Designing a minibinder for a DUF2190 family protein

How does a small protein grip a surface that mixes exposed backbone, polar side chains and opposite charges with proline and aromatic rings? This site on a DUF2190 family protein, built from strands and loops, poses that problem: polar groups that give up water need new partners, while nonpolar ones need a close fit.

Target sequence: MSFTNYLEQKVLDHVFGAGTYAKPTLYAALFTTATGEAGGGTEVSGGGYARQPIGAMTVSGTAPTQAVNASTFEFPVATADWGTITHAAIFDAPTGGNMLDHAPLAASKRIDNGDVFRFPAGAIKVTLE

Starting binder, 79 residues: GIRVIVESDKERNYYEVTVLKTKPDGEVTESLRMAATIKSPEDRRAFLRWIHRMLREEGFSEEEADEIVREVERAIDEQ

Here is the predicted structure of the unmutated complex.
Amino acid sequence: MSFTNYLEQKVLDHVFGAGTYAKPTLYAALFTTATGEAGGGTEVSGGGYARQPIGAMTVSGTAPTQAVNASTFEFPVATADWGTITHAAIFDAPTGGNMLDHAPLAASKRIDNGDVFRFPAGAIKVTLE
Amino acid sequence: GIRVIVESDKERNYYEVTVLKTKPDGEVTESLRMAATIKSPEDRRAFLRWIHRMLREEGFSEEEADEIVREVERAIDEQ
């Protein structure tokens, strides 16, 4: 997972600058086209889709340090085709908001009507080295 | 006790459901937090069935899950 420009600035400002950055509630989002450091990409829409709260993340390790989702969670059962999911992202809001982190999935996954997209515990990994 | 919280953004057809348990000592735990967009009767049915399944997987009884889903249903209809 890679920090967006937005998150990089917020972290540095909070720790070293004059600003503060309150801990947001984190939401996982699914994309059918590539995301970038400035955000972007095509987020899934329709078919019952909504971003999902990630819940608790566990931070551990040194060189690298890693944050992972502590629990398995699902997206809604699709009520229409969502397409081929290629990327995931973390946002600070359920709608709108700012993209904080993003990565390609290890393997793309087609989600058709009736399918469920699921993140097992540990599947979301944010790494700093 | 069991508390059900339904939050929404009507302009985006967004709904988020949080189910909390409060122990006798006042400790609150989050049993479930799930979200969906609802633009059709099929979206609504799918969301409610999904919540019911997840509640049963979390250990709620059939009766408890039914009651919670009815409460969610009422809250969605009132939004």
């Amino acid at each position: 997972m890679s920090f967006t420009n937005y998150l990089e600035q917020k972290v540095l400002d909070h720790v070293f600058g004059a600003g503060t950055y309150a801990k947001p509630t984190l939401y996982a989002a699914l994309f059918t086209t590539a995301t970038g450091e400035a955000g972007g990409g095509t987020e899934v829409s329709g078919g019952g889709y909504a971003r999902q709260p990630i819940g608790a993340m566990t931070v551990s390790g040194t060189a690298p340090t890693q944050a992972v989702n502590a629990s398995t969670f699902e997206f809604p059962v699709a009520t229409a085709d969502w397409g081929t999911i290629t990327h995931a992202a973390i946002f600070d809001a359920p709608t709108g908001g700012n993209m904080l982190d993003h990565a390609p999935l290890a393997a793309s996954k087609r989600i058709d009507n009736g399918d469920v997209f699921r993140f097992p515990a540990g599947a979301i990994k944010v790494t700093l080295e | 006790g069991i508390r059900v919280i339904v939050e929404s953004d009507k302009e985006r057809n967004y709904y988020e459901v949080t189910v909390l348990k409060t122990k006798p000592d006042g400790e609150v735990t989050e049993s479930l937090r799930m979200a969906a967009t609802i633009k059709s009767p099929e979206d609504r049915r799918a969301f409610l069935r999904w919540i019911h399944r997840m509640l049963r997987e979390e250990g709620f009884s059939e009766e408890e899950a039914d009651e919670i889903v009815r409460e969610v249903e009422r809250a969605i209809d009132e939004q």

All structures and binding effects described here come from computation, and none has been measured. Each round makes one or more changes to the template, the best design so far. Changes are always in the binder, and target residues are identified as such.

1. What does A35S do on the binder's third strand? It is predicted to weaken binding. A35 makes a backbone hydrogen bond with target Q52. Serine keeps it and adds bonds to target Q52 and the backbone of target R51, so the contacts alone do not explain the loss. Alanine stays.

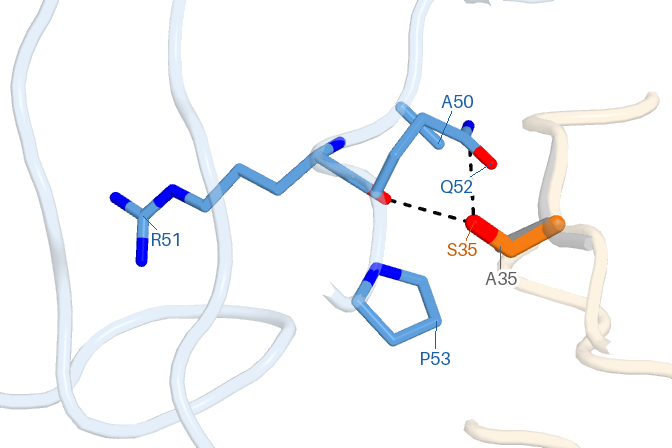
A35S beside target A50, R51, Q52 and P53, with the old side chain gray, the new one orange and target residues blue. These views use one predicted model apiece and draw its polar contacts as dashes; the text counts only contacts that most of the models share.

2. How do R33F, M34N and R53Q fare together? Predicted binding weakens greatly. In the template, strand residue R33 hydrogen-bonds to target Y27, M34 grazes target Q52, and R53 on the first helix forms a salt bridge with target E74. The variant cannot be placed reliably, and although losing the arginines' polar contacts may matter, no single change can be blamed.

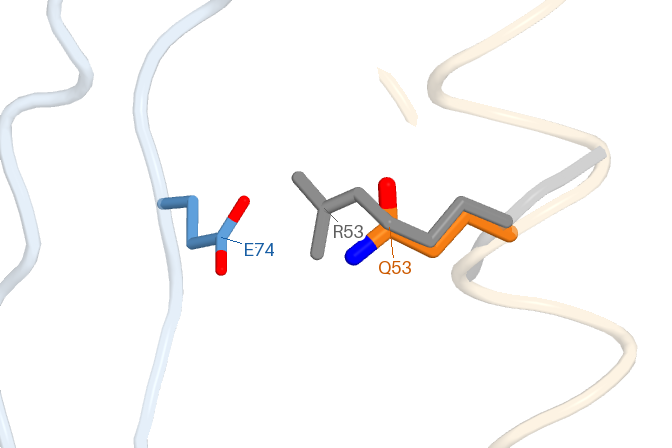
R53Q near target E74, overlaid on the template's pose.

3. What happens with W50L on the first helix? This change is predicted to weaken binding sharply. W50 hydrogen-bonds to target E74 and lies against target E74, F75, P76 and V77. The variant's position is uncertain, but leucine offers neither a broad ring nor a hydrogen-bond donor, which probably accounts for the loss.

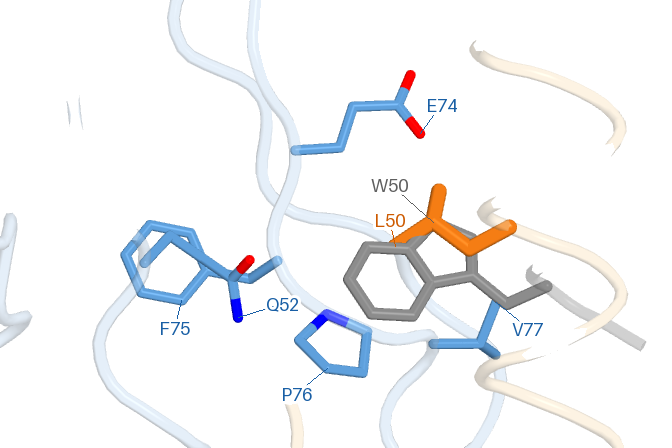
W50L beside target Q52 and E74 through V77.

4. What comes of R33S, A36L and A46N? Binding is expected to be far weaker. The template's R33 touches target Y27 and P53, A36 rests on target P76, and helix residue A46 just brushes target T79. Leucine might crowd the proline, but with three changes and no dependable model of the complex, that is conjecture.

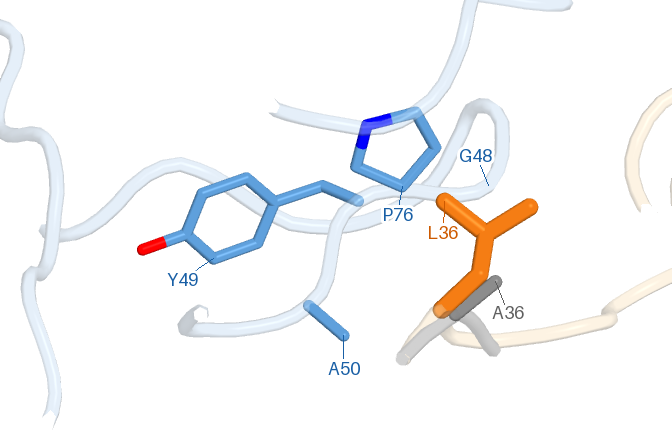
A36L near target G48, Y49, A50 and P76, overlaid on the template's pose.

5. And R33I, D43E and W50N? Together they are predicted to weaken binding severely, leaving no clear docking arrangement. They replace the hydrogen-bond partners of target Y27, T79 and E74, respectively. Round 3 makes the missing tryptophan a plausible cause, though the other changes may contribute.

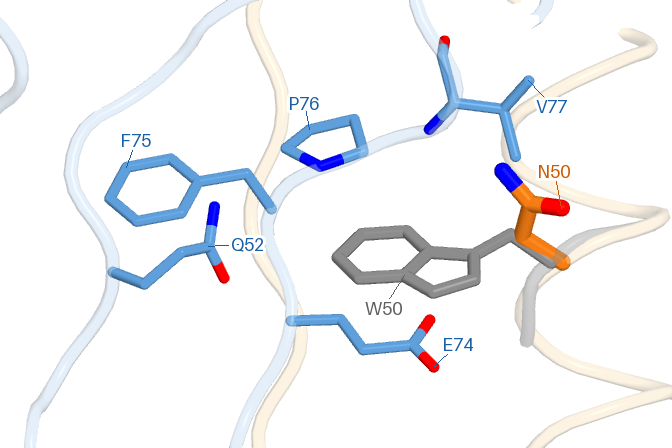
W50N near target Q52 and E74 through V77, overlaid on the template's pose.

6. How does W50K fare? Much weaker binding is predicted, with no reliable placement. Lysine could in principle pair with target E74, but a thin, flexible chain is probably a poor substitute for a ring spread across target E74 through V77.

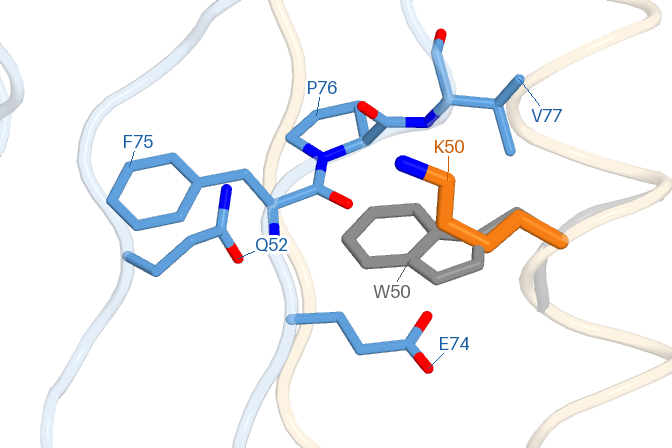
W50K near target Q52 and E74 through V77, overlaid on the template's pose.

7. What do E42V, D43E and R53M do to the first helix's grip? They weaken predicted binding greatly. In the template, E42 skims target T79, D43 hydrogen-bonds to it, and R53 pairs with target E74. Methionine cannot form that salt bridge, and glutamate may overreach aspartate's bond, but the new contacts are unresolved and the effects cannot be separated.

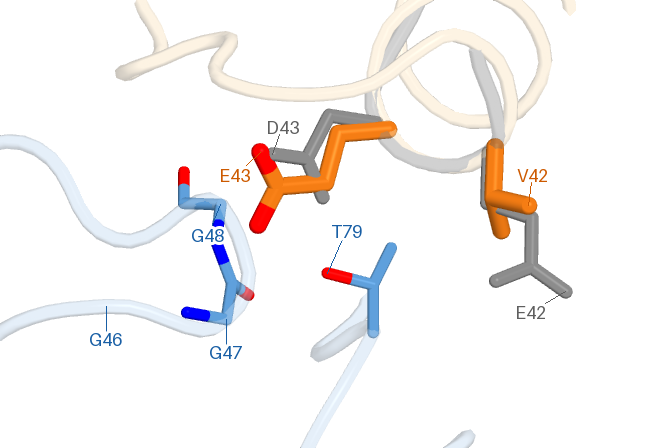
D43E and E42V near target G46, G47, G48 and T79, overlaid on the template's pose.

8. What about M34G, A36M and R53Y? The combination is predicted to weaken binding by a wide margin, and its bound position is unclear. Glycine may loosen the strand near target Q52, methionine may be too bulky against target P76, and tyrosine lacks the charge that pairs with target E74. Any of these could contribute.

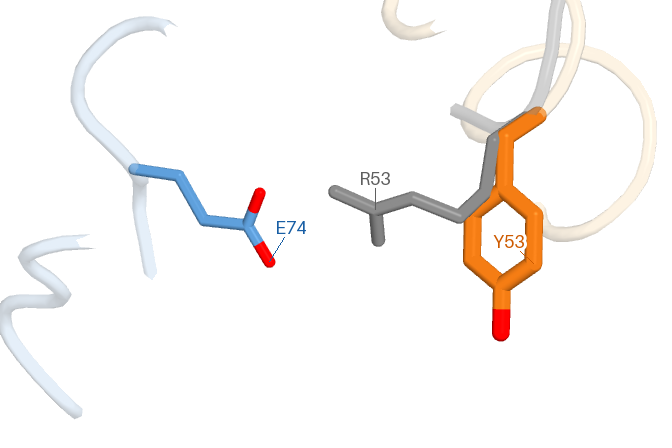
R53Y near target E74, overlaid on the template's pose.

9. What does D43L do alone? Computed binding becomes far weaker, and no trustworthy complex emerges. Leucine resembles aspartate in shape, but its side chain cannot hydrogen-bond to target T79. This suggests that the position needs polar chemistry.

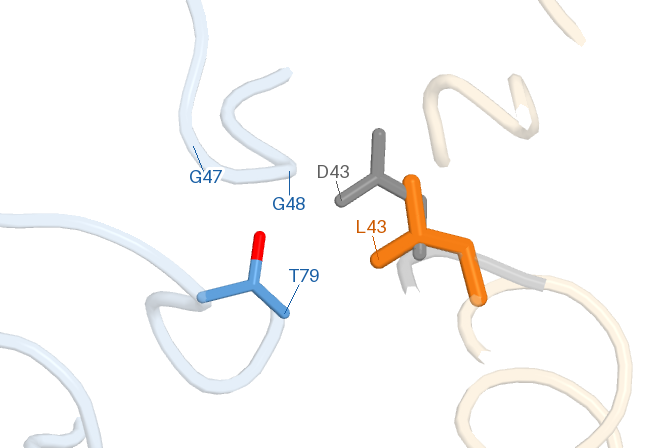
D43L beside target G47, G48 and T79.

10. How does A35V compare with the template? It is predicted to weaken binding. Valine retains the backbone bond with target Q52 and adds packing against target A50. Elsewhere, binder R12 gains a hydrogen bond to target T95, while binder E16 loses one to target Y27. Since serine also fares worse, anything larger than alanine may shift how the strand sits.

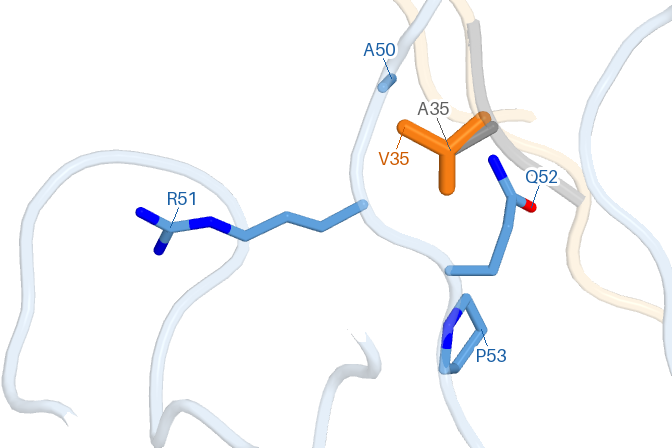
A35V beside target A50, R51, Q52 and P53.

11. What follows from reversing a charge with E42K? The change is predicted to strengthen binding. Where glutamate hardly reaches target T79, lysine lies against it and hydrogen-bonds to both its backbone and target N113. A longer chain ending in a donor seems to suit these loop residues. This variant replaces the starting design as the template.

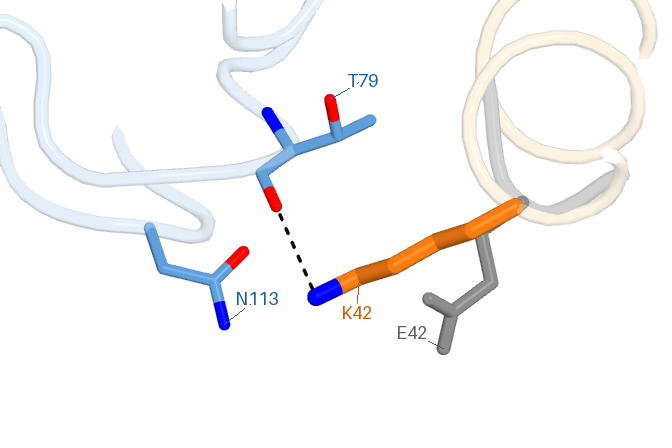
E42K beside target T79 and N113.

12. What is the effect of L32Q, A36T and E67R? Predicted binding weakens steeply, and the variant has no convincing placement. Neither L32 on the third strand nor E67 on the second helix touches the target consistently, whereas A36 sits against target P76. A branched threonine may fit poorly there, although the other changes could disturb the binder's fold.

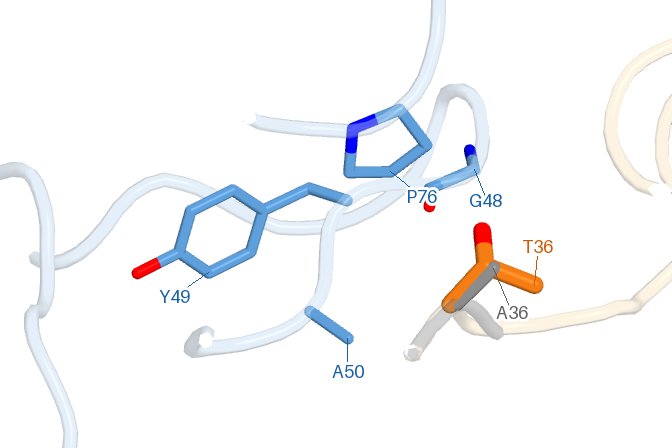
A36T near target G48, Y49, A50 and P76, overlaid on the template's pose.

13. Where do R12N, L20E and R33P lead? They strengthen predicted binding, and all three enter the template. Loop residue 12 still rests on target T95, residue 33 still meets target P53, and residue 20 on the second strand still has no lasting target contact. Binder D9 gains a hydrogen bond to target T95, which may help, but no one change can take the credit.

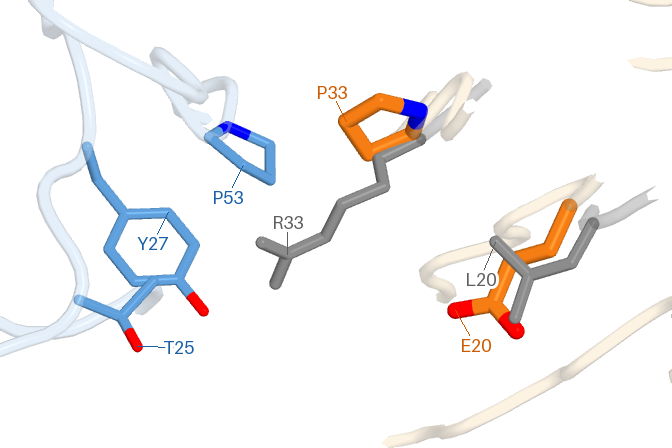
R33P and L20E with target T25, Y27 and P53.

14. What does D43S bring? Binding is predicted to weaken, so aspartate stays. Serine loses the hydrogen bond to target T79, and neighboring binder K42 loses its hold on target T79 and N113. As with leucine, aspartate's bond appears to be missed, and it may also help position the lysine.

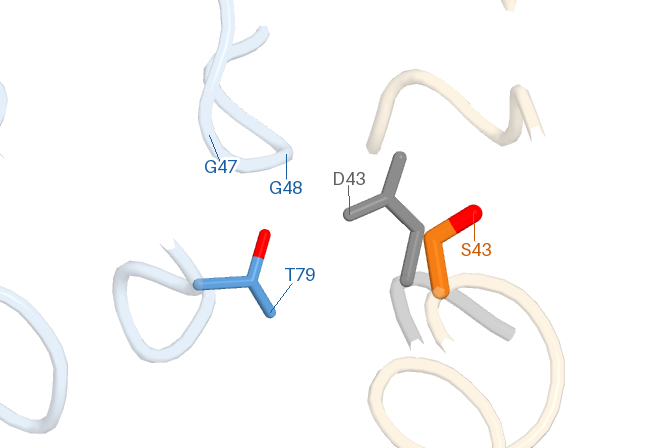
D43S beside target G47, G48 and T79.

15. How does a different aromatic ring, W50Y, perform? It is predicted to weaken binding greatly. Tyrosine still lies against target E74, F75 and P76, and it hydrogen-bonds to target Q52 and the backbone of target E74. However, contact with target V77 disappears, as does the bond from binder D9 to target T95. Tryptophan's reach and donor position seem to matter more than aromatic character alone.

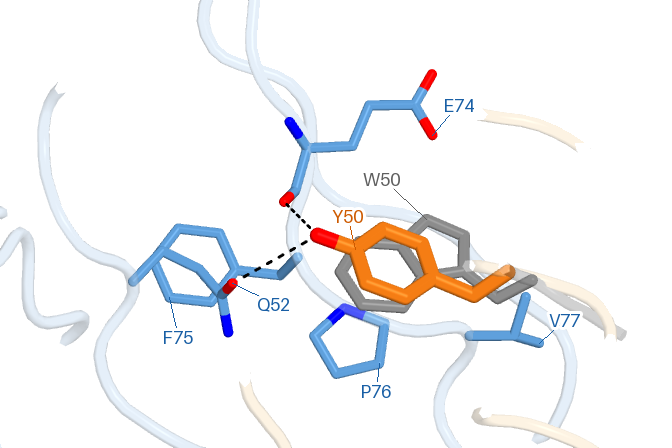
W50Y beside target Q52 and E74 through V77.

16. What does N12Y do in the binder's loop? Predicted binding is essentially unchanged, and the template keeps asparagine. Both side chains lean on target T95, as arginine does in the starting design, which suggests that this contact tolerates varied chemistry.

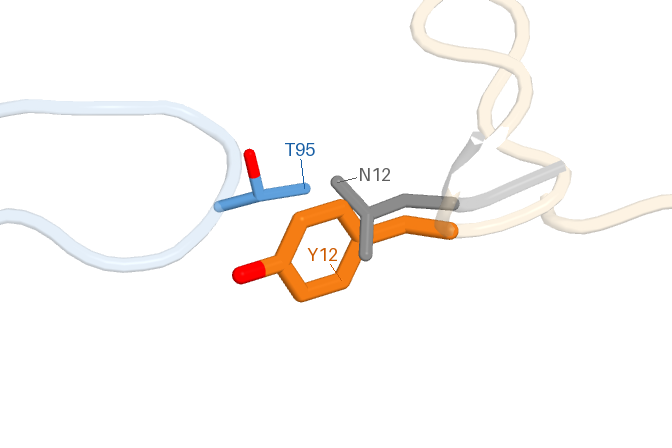
N12Y beside target T95.

The best design overall is the one from round 13, carrying R12N, L20E, R33P and E42K. It is predicted to bind far more strongly than the start, and its interface is modelled with confidence.

Final binder: GIRVIVESDKENNYYEVTVEKTKPDGEVTESLPMAATIKSPKDRRAFLRWIHRMLREEGFSEEEADEIVREVERAIDEQ

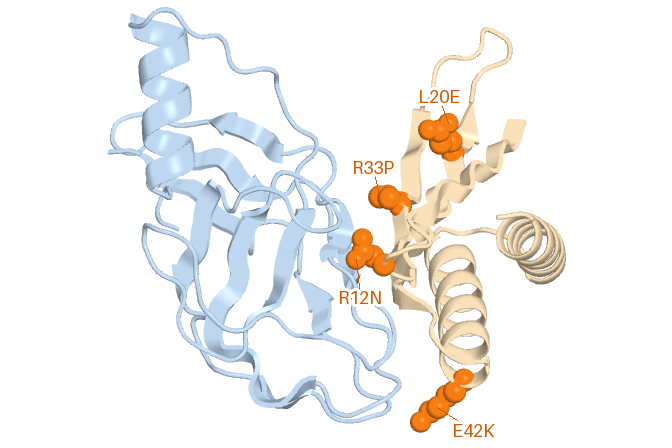
The final complex, with the target pale blue, the binder pale orange and side chains that differ from the start as orange spheres.

What does this target want from a binder? On the first helix, the predictions favor tryptophan at 50 to cover target E74 through V77, aspartate at 43 to bond with target T79, and lysine at 42 to reach target T79 and N113. Binder R53 supplies a salt bridge to target E74, though its value is never tested alone.

On the strands, they favor alanine at 35, with its backbone bonded to target Q52, and probably alanine at 36 against target P76. The preferred design also keeps two untested contacts: binder T37 bonds to the backbone of target G48 and Y49, and binder Y14 rests on target A50, P94 and T95. Binder N12, E20 and P33 are favored as a group, with some freedom at 12.

The predictions argue against replacing binder W50 or D43, enlarging the alanines at 35 or, less certainly, 36, and assuming that an extra hydrogen bond makes a better fit.